Substitutions in a minibinder against a bacterial ABM domain-containing protein

The starting design is a helical, 80-residue minibinder that lays its first helix and the following loop across helices and strands of the target, a bacterial ABM domain-containing protein.

Starting design: MTVKEYADQVHDALHWYMSGPERSFKLQKKSIKEMVEELEEKAGKNKEKKKIAKKLKKAVKGDRKARKKFLKELMEIVNQ

Target: MAATYLNNVRVRCKEGCEDKFIAETKQWVNPEGMLDAYWAKTGERSYCFVGLWESEEKLVAARPVMIEHLNRVREFFEELSPDLGVTDPVSGSVVTHKA

Co-folded model of the target and the binder:
């Protein structure tokens, strides 16, 4: 099934917290409608999450459990900027898909 | 948790609900109400946290500009 919606979150771990953060990500279980979930290292202590979803409605339904997970791991993150706090989240409809 | 930590949690919760288009925010109305109630409960008896929770409740009923202004106010508390 091709994704119709996605979300992305950028974070930066505090010094010494990367292994603990990565261990937490390995325990994640995709909520209903999340087709794929990736964490990629994008720079020094910097990571990018991508979640691929069946639909916007499935992401909406999962928002509380995703925020609960954020609250468990936020201690591992440092502030990205004075304007962003510890995460930089975006989400939106897939406009093109190539497989 | 401290007032700064509370403001940080309120900020990120609201920001995540606003991470997509405005239409998406409106679709989350029930879930947003539950988020506000949970954060009101977490405020407990602390006056500063209760003031933040009251402003959150008002902001989620406002337009995108009002919510962005509130997010900025939260980051000022976090970074004081």
């Amino acid at each position: 099934m091709a994704a119709t919606y996605l979300n992305n979150v950028r974070v930066r771990c505090k010094e010494g917290c990367e292994d603990k953060f990565i261990a937490e990500t390995k325990q994640w279980v995709n909520p209903e409608g999340m087709l794929d979930a990736y964490w990629a290292k994008t720079g020094e202590r910097s990571y990018c999450f991508v979640g691929l979803w069946e639909s916007e409605e499935k992401l909406v339904a999962a928002r509380p459990v995703m925020i609960e997970h954020l609250n468990r791991v936020r201690e591992f993150f440092e502030e990205l900027s004075p304007d962003l706090g510890v995460t930089d989240p975006v989400s939106g409809s897939v406009v093109t898909h190539k497989a | 948790m401290t007032v700064k930590e509370y403001a940080d949690q309120v900020h990120d919760a609201l920001h995540w609900y606003m991470s997509g288009p405005e239409r998406s925010f409106k679709l989350q109305k029930k879930s947003i109400k539950e988020m506000v109630e949970e954060l009101e409960e977490k405020a407990g008896k602390n006056k500063e946290k209760k003031k933040i929770a009251k402003k959150l409740k008002k902001a989620v009923k406002g337009d995108r500009k009002a919510r962005k202004k509130f997010l900025k106010e939260l980051m000022e508390i976090v970074n004081q």

The binder's Trp16 sits among the target's Val9, Met66, Ile67, Leu70, Thr87 and Pro89. Its Asp8 and Asp12 pair with target Arg74, while its second and fourth helices reach target Glu56 and Glu79, respectively. All structures and binding effects here are computed, and none has been tested experimentally. Each trial modifies the baseline, the best design so far.

Trial 1, S19I, replaces a loop serine that rests on the target's Pro89 and Val90 and hydrogen-bonds to Ser91 through both backbone and side chain. The variant ranks far worse, and no reliable binding arrangement emerges. A branched, nonpolar side chain may suit this close polar contact poorly.

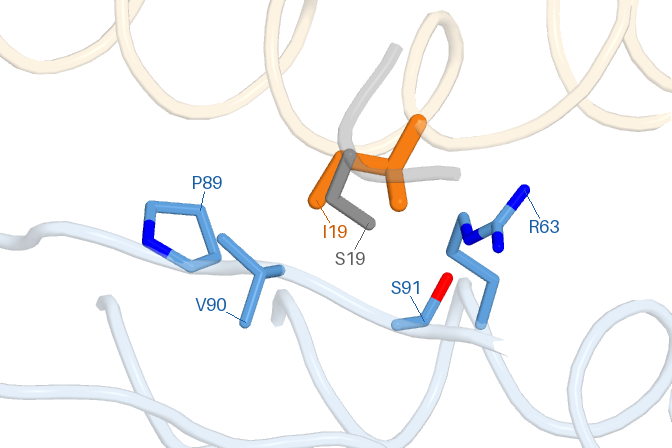
S19I near target Arg63, Pro89, Val90 and Ser91, with the old side chain gray, the new one orange and target residues blue. Each close-up shows one of several predicted models, with close polar atoms joined by dashes; only those that persist from model to model count as bonds in the text.

Trial 2 combines W16F, S24E and M75R. Trp16 fills the hydrophobic patch, Ser24 hydrogen-bonds to target Glu56, and Met75 lies against target Pro82 and Gly85. The combination is a better predicted binder and becomes the baseline. Phe16 keeps contact with target Val9, Ile67 and Pro89. Glu24, although near Glu56's like charge, hydrogen-bonds to target Tyr5 and Ser91 and pairs with Arg63, while Arg75 forms a salt bridge with target Glu79. The new charge pairs may help, but the three effects cannot be separated.

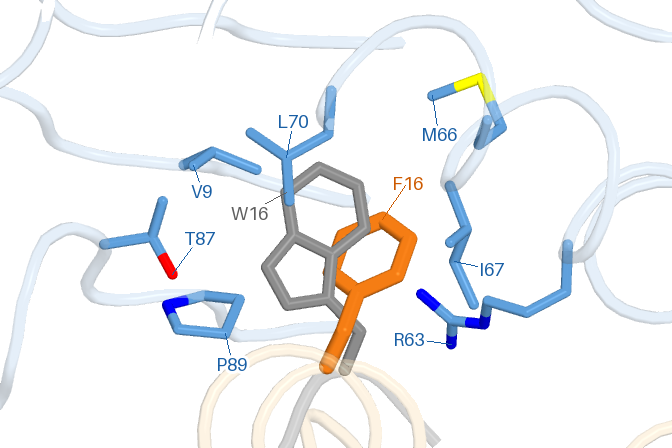
W16F among target Val9, Met66, Ile67, Leu70 and Pro89.

Trial 3, E24D, shortens the glutamate that links the target's Tyr5, Ser91 and Arg63. It ranks worse. Aspartate still hydrogen-bonds to Tyr5 and stays near target Glu56, but loses the other two partners, probably for lack of reach.

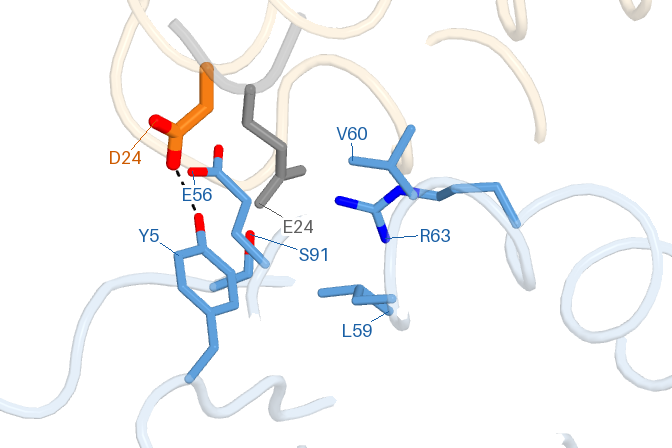
E24D with target Tyr5, Glu56, Arg63 and Ser91.

In trial 4, R23K alters an arginine paired with target Glu56. Predicted binding is essentially unchanged, and the baseline keeps arginine. Lysine forms the same salt bridge, suggesting that either positive side chain serves.

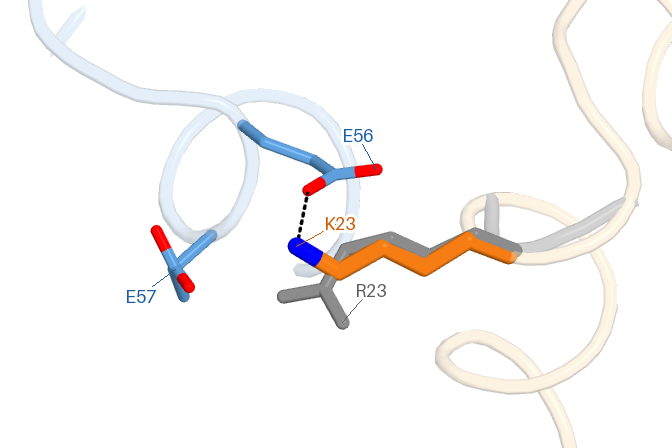
R23K beside target Glu56 and Glu57.

Trial 5, R23I, puts a hydrocarbon in place of that same partner of target Glu56. The result is a poorer predicted binder. Isoleucine only grazes the glutamate, and given the lysine result, the missing charge is the likely cause.

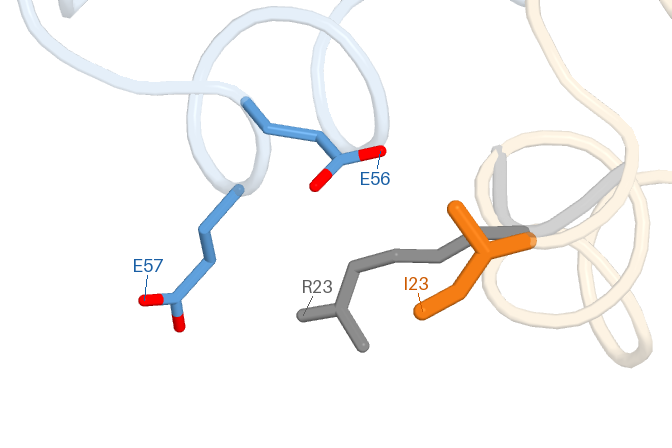
R23I beside target Glu56 and Glu57.

Trial 6, H15M, exchanges a histidine lying against target Pro89. The variant ranks about level with the baseline and is not retained. Methionine covers the same proline, so this contact apparently does not require a ring.

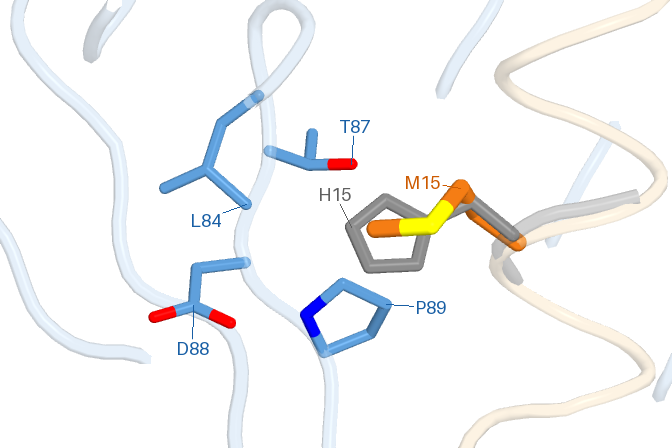
H15M near target Leu84, Thr87 and Pro89.

In trial 7, Y17M replaces a tyrosine resting on target Arg63 and Ile67. The substitution is predicted to stabilize the complex and is carried forward. Methionine keeps the Ile67 contact, binder Ala13 also meets Ile67, and binder His15 bonds to the backbone of target Leu84. A slimmer, flexible side chain may let the helix settle more comfortably.

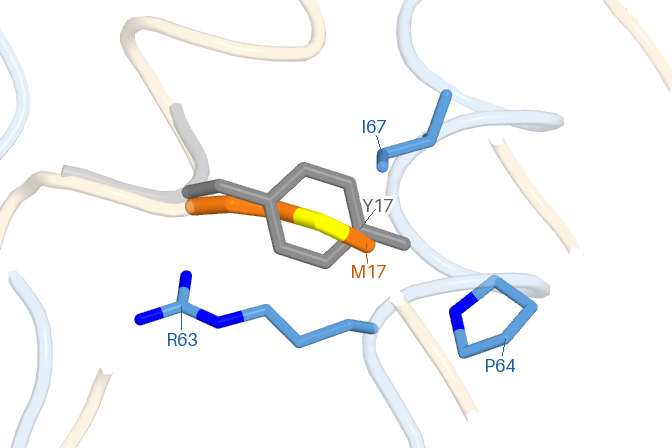
Y17M with target Arg63, Pro64 and Ile67.

Trial 8 pairs L27D with R75E. Leu27 touches target Glu56, while Arg75 engages target Glu79 and the backbone of Pro82. The pair ranks far worse, and the model cannot place the binder with confidence. Both substitutions put negative charge near a target glutamate, so repulsion is plausible at either site.

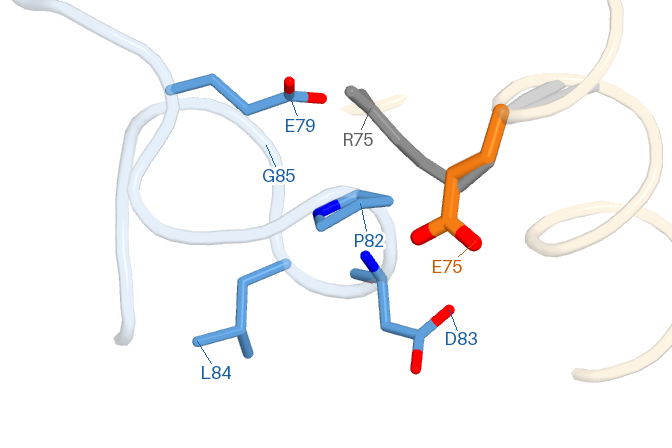
R75E, overlaid on the baseline pose, near target Glu79, Pro82 and Asp83.

Trial 9 makes E24L and L27M, changing the partner of the target's Tyr5, Ser91 and Arg63 and the leucine against its Glu56. This variant is a poorer predicted binder. Leu24 contacts target Tyr5, Glu56 and Val60, and Met27 contacts Glu57 and Val60. The added packing seemingly fails to replace Glu24's polar bonds, though methionine may share responsibility.

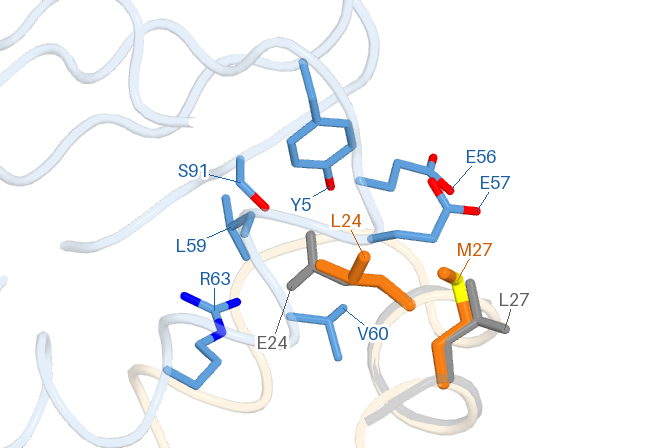
E24L and L27M with target Tyr5, Glu56, Glu57, Val60, Arg63 and Ser91.

Trial 10 combines D8W and S19R. Asp8 pairs with target Arg74, and Ser19 contacts target Arg63, Pro89, Val90 and Ser91. Together they are predicted to destabilize the complex greatly. The binder shifts, with Trp8 against target Asn71 and Arg74, and Arg19 bonded to Tyr5 and Ser91. The salt bridge and the loop's backbone-to-backbone bond both disappear, and either loss could matter.

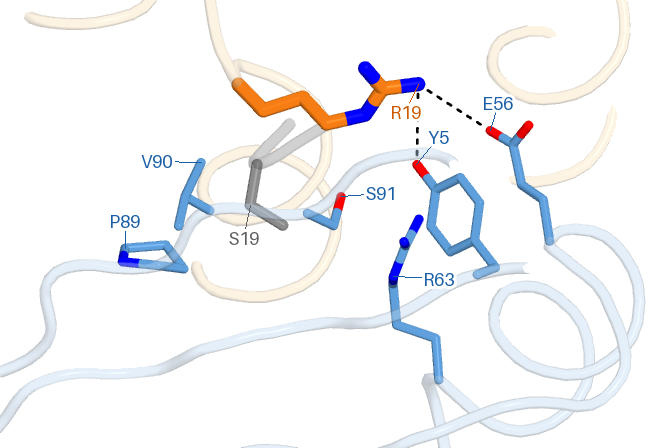
S19R near target Tyr5, Arg63, Pro89, Val90 and Ser91.

Trial 11 introduces Q28S and L39Y. Gln28 lies on target Val60 and hydrogen-bonds to Arg63, whereas Leu39 has no consistent target contact. The variant ranks better, and both substitutions join the baseline. Ser28 scarcely reaches Val60, but Tyr39 hydrogen-bonds to target Asn71, as binder Gln9 now does too. These bonds may explain the gain, although neither substitution is tested alone.

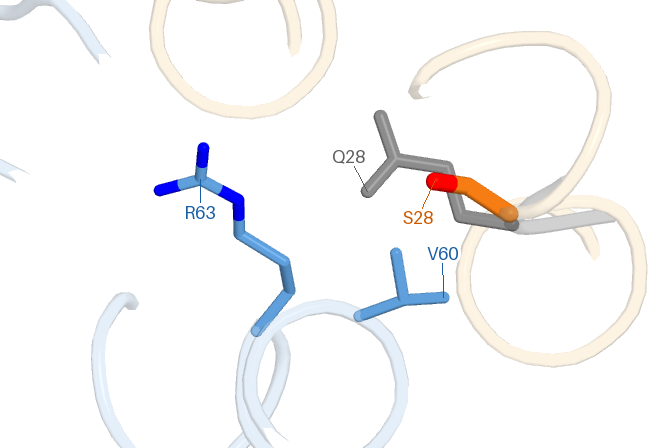
Q28S beside target Val60 and Arg63.

Trial 12 groups D8W, Q9G and H11V. Asp8 pairs with target Arg74, Gln9 contacts target Asn71 and Arg74, and His11 brushes target Asp83 and Leu84. The result is a much poorer predicted binder, with no dependable docked structure. Two polar contacts are removed and glycine may weaken the helix, but no single cause can be assigned.

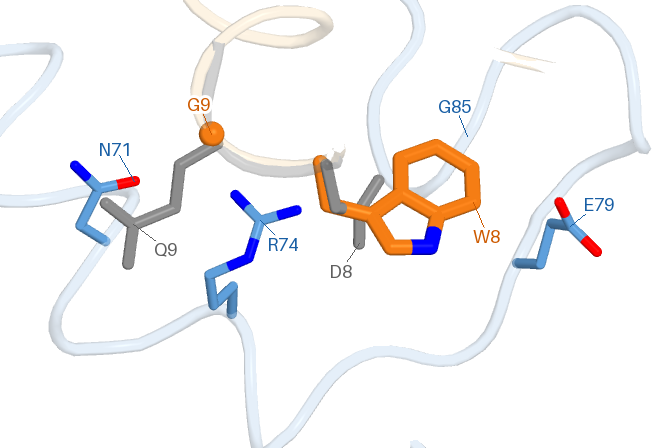
D8W and Q9G, overlaid on the baseline pose, near target Asn71 and Arg74.

Trial 13, G20S, adds a side chain to the loop glycine whose backbone bonds to target Ser91. It ranks far worse. Serine hydrogen-bonds to target Tyr5, Arg63 and Ser91, yet binder Phe16 loses its contacts with Leu70 and Thr87 and its backbone bond to Arg63. Even a small side chain here may disturb the seating of the first helix.

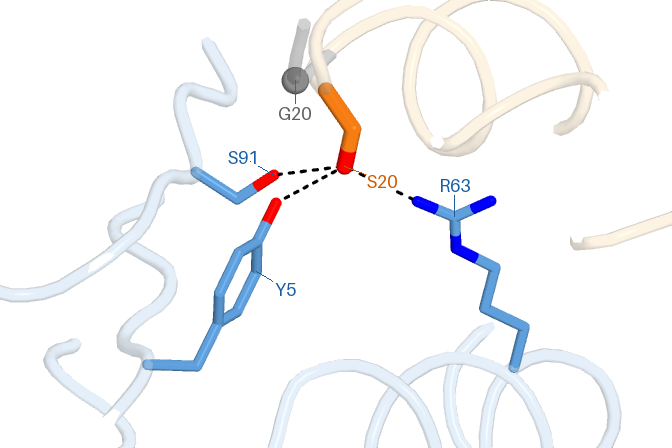
G20S with target Tyr5, Arg63 and Ser91.

In trial 14, S31L replaces a serine that bonds to the backbone of target Val60 and touches Pro64. Substantial destabilization of the complex is predicted. Leucine contacts target Val60, Ala61 and Pro64, but the serine's hydrogen bond and both bonds to target Asn71 are lost. Its bulk may push the second helix out of position.

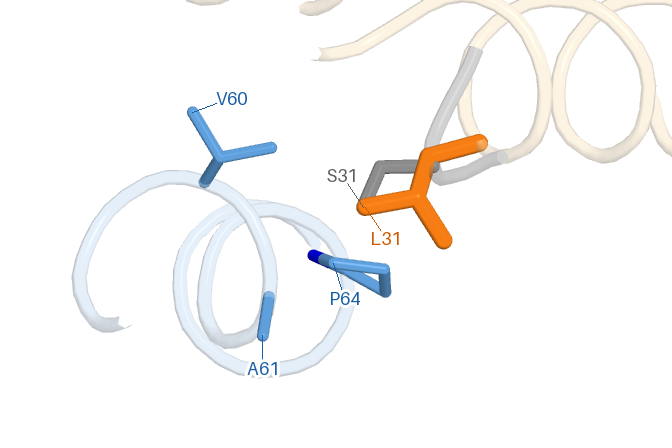
S31L against target Val60, Ala61 and Pro64.

Trial 15 applies E24D to the current baseline, where Glu24 still links target Tyr5, Ser91 and Arg63. The variant ranks far worse. Aspartate keeps the Arg63 salt bridge this time, but again loses the Ser91 bond and the packing against Tyr5. Charge alone therefore seems insufficient without glutamate's length.

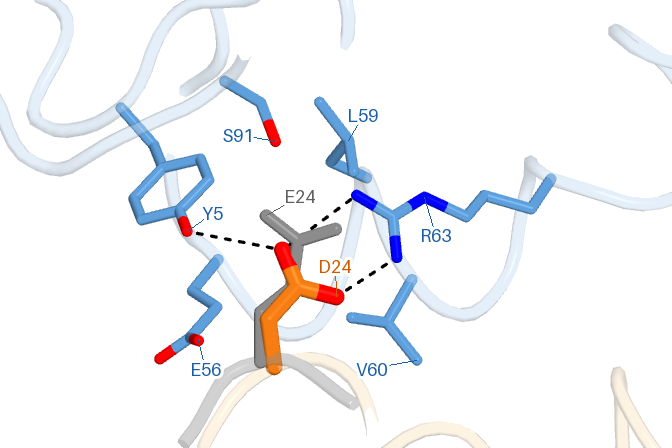
E24D with target Tyr5, Glu56, Arg63 and Ser91.

Trial 16, D12S, changes an aspartate that touches target Leu70 and pairs with Arg74. It yields a better predicted binder and is kept. Serine hydrogen-bonds to Arg74, which still has binder Asp8 as a charged partner. The contacts do not readily explain the gain.

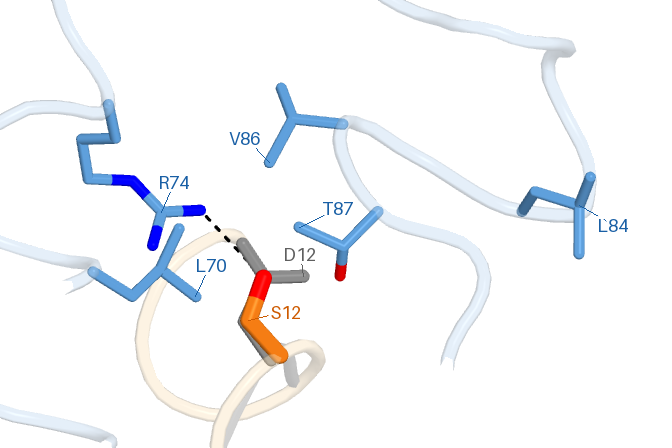
D12S near target Leu70 and Arg74.

This last variant is the best overall. It carries D12S, W16F, Y17M, S24E, Q28S, L39Y and M75R, has a confidently modeled interface, and ranks far better than the start.

Final design: MTVKEYADQVHSALHFMMSGPEREFKLSKKSIKEMVEEYEEKAGKNKEKKKIAKKLKKAVKGDRKARKKFLKELREIVNQ

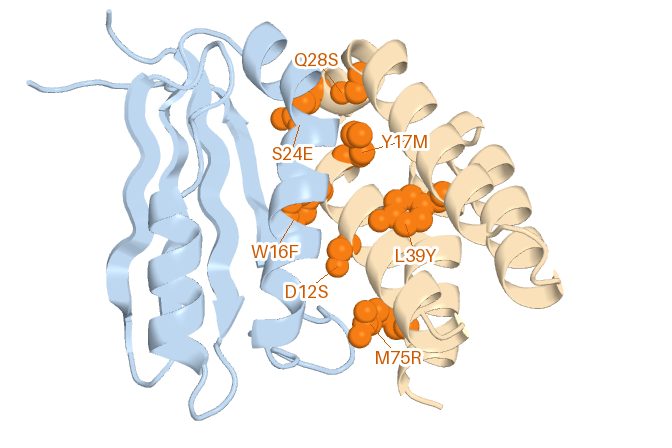
The final complex, with the target pale blue, the binder pale orange and side chains that differ from the start as orange spheres.

Against this target, the predictions favor a hydrophobic center ringed by well-fitted polar contacts. Binder Phe16 covers target Val9, Ile67, Leu70 and Pro89, with methionine preferred to tyrosine at neighboring position 17. Small residues suit the close approaches: Ser19 and Gly20 beside target Ser91, and Ser31 at target Val60. Position 24 favors glutamate, long enough to join target Tyr5, Ser91 and Arg63, and position 23 favors arginine or lysine opposite target Glu56. Serine outranks aspartate at position 12, while position 15 accepts histidine or methionine.

Support is less direct, because it comes from combined substitutions, for binder Asp8 at target Arg74, Gln9 and Tyr39 at target Asn71, and Arg75 at target Glu79. The predictions argue against enlarging binder positions 19, 20 or 31, shortening Glu24, making position 23 nonpolar, or placing acids at both 27 and 75, where they face target glutamates.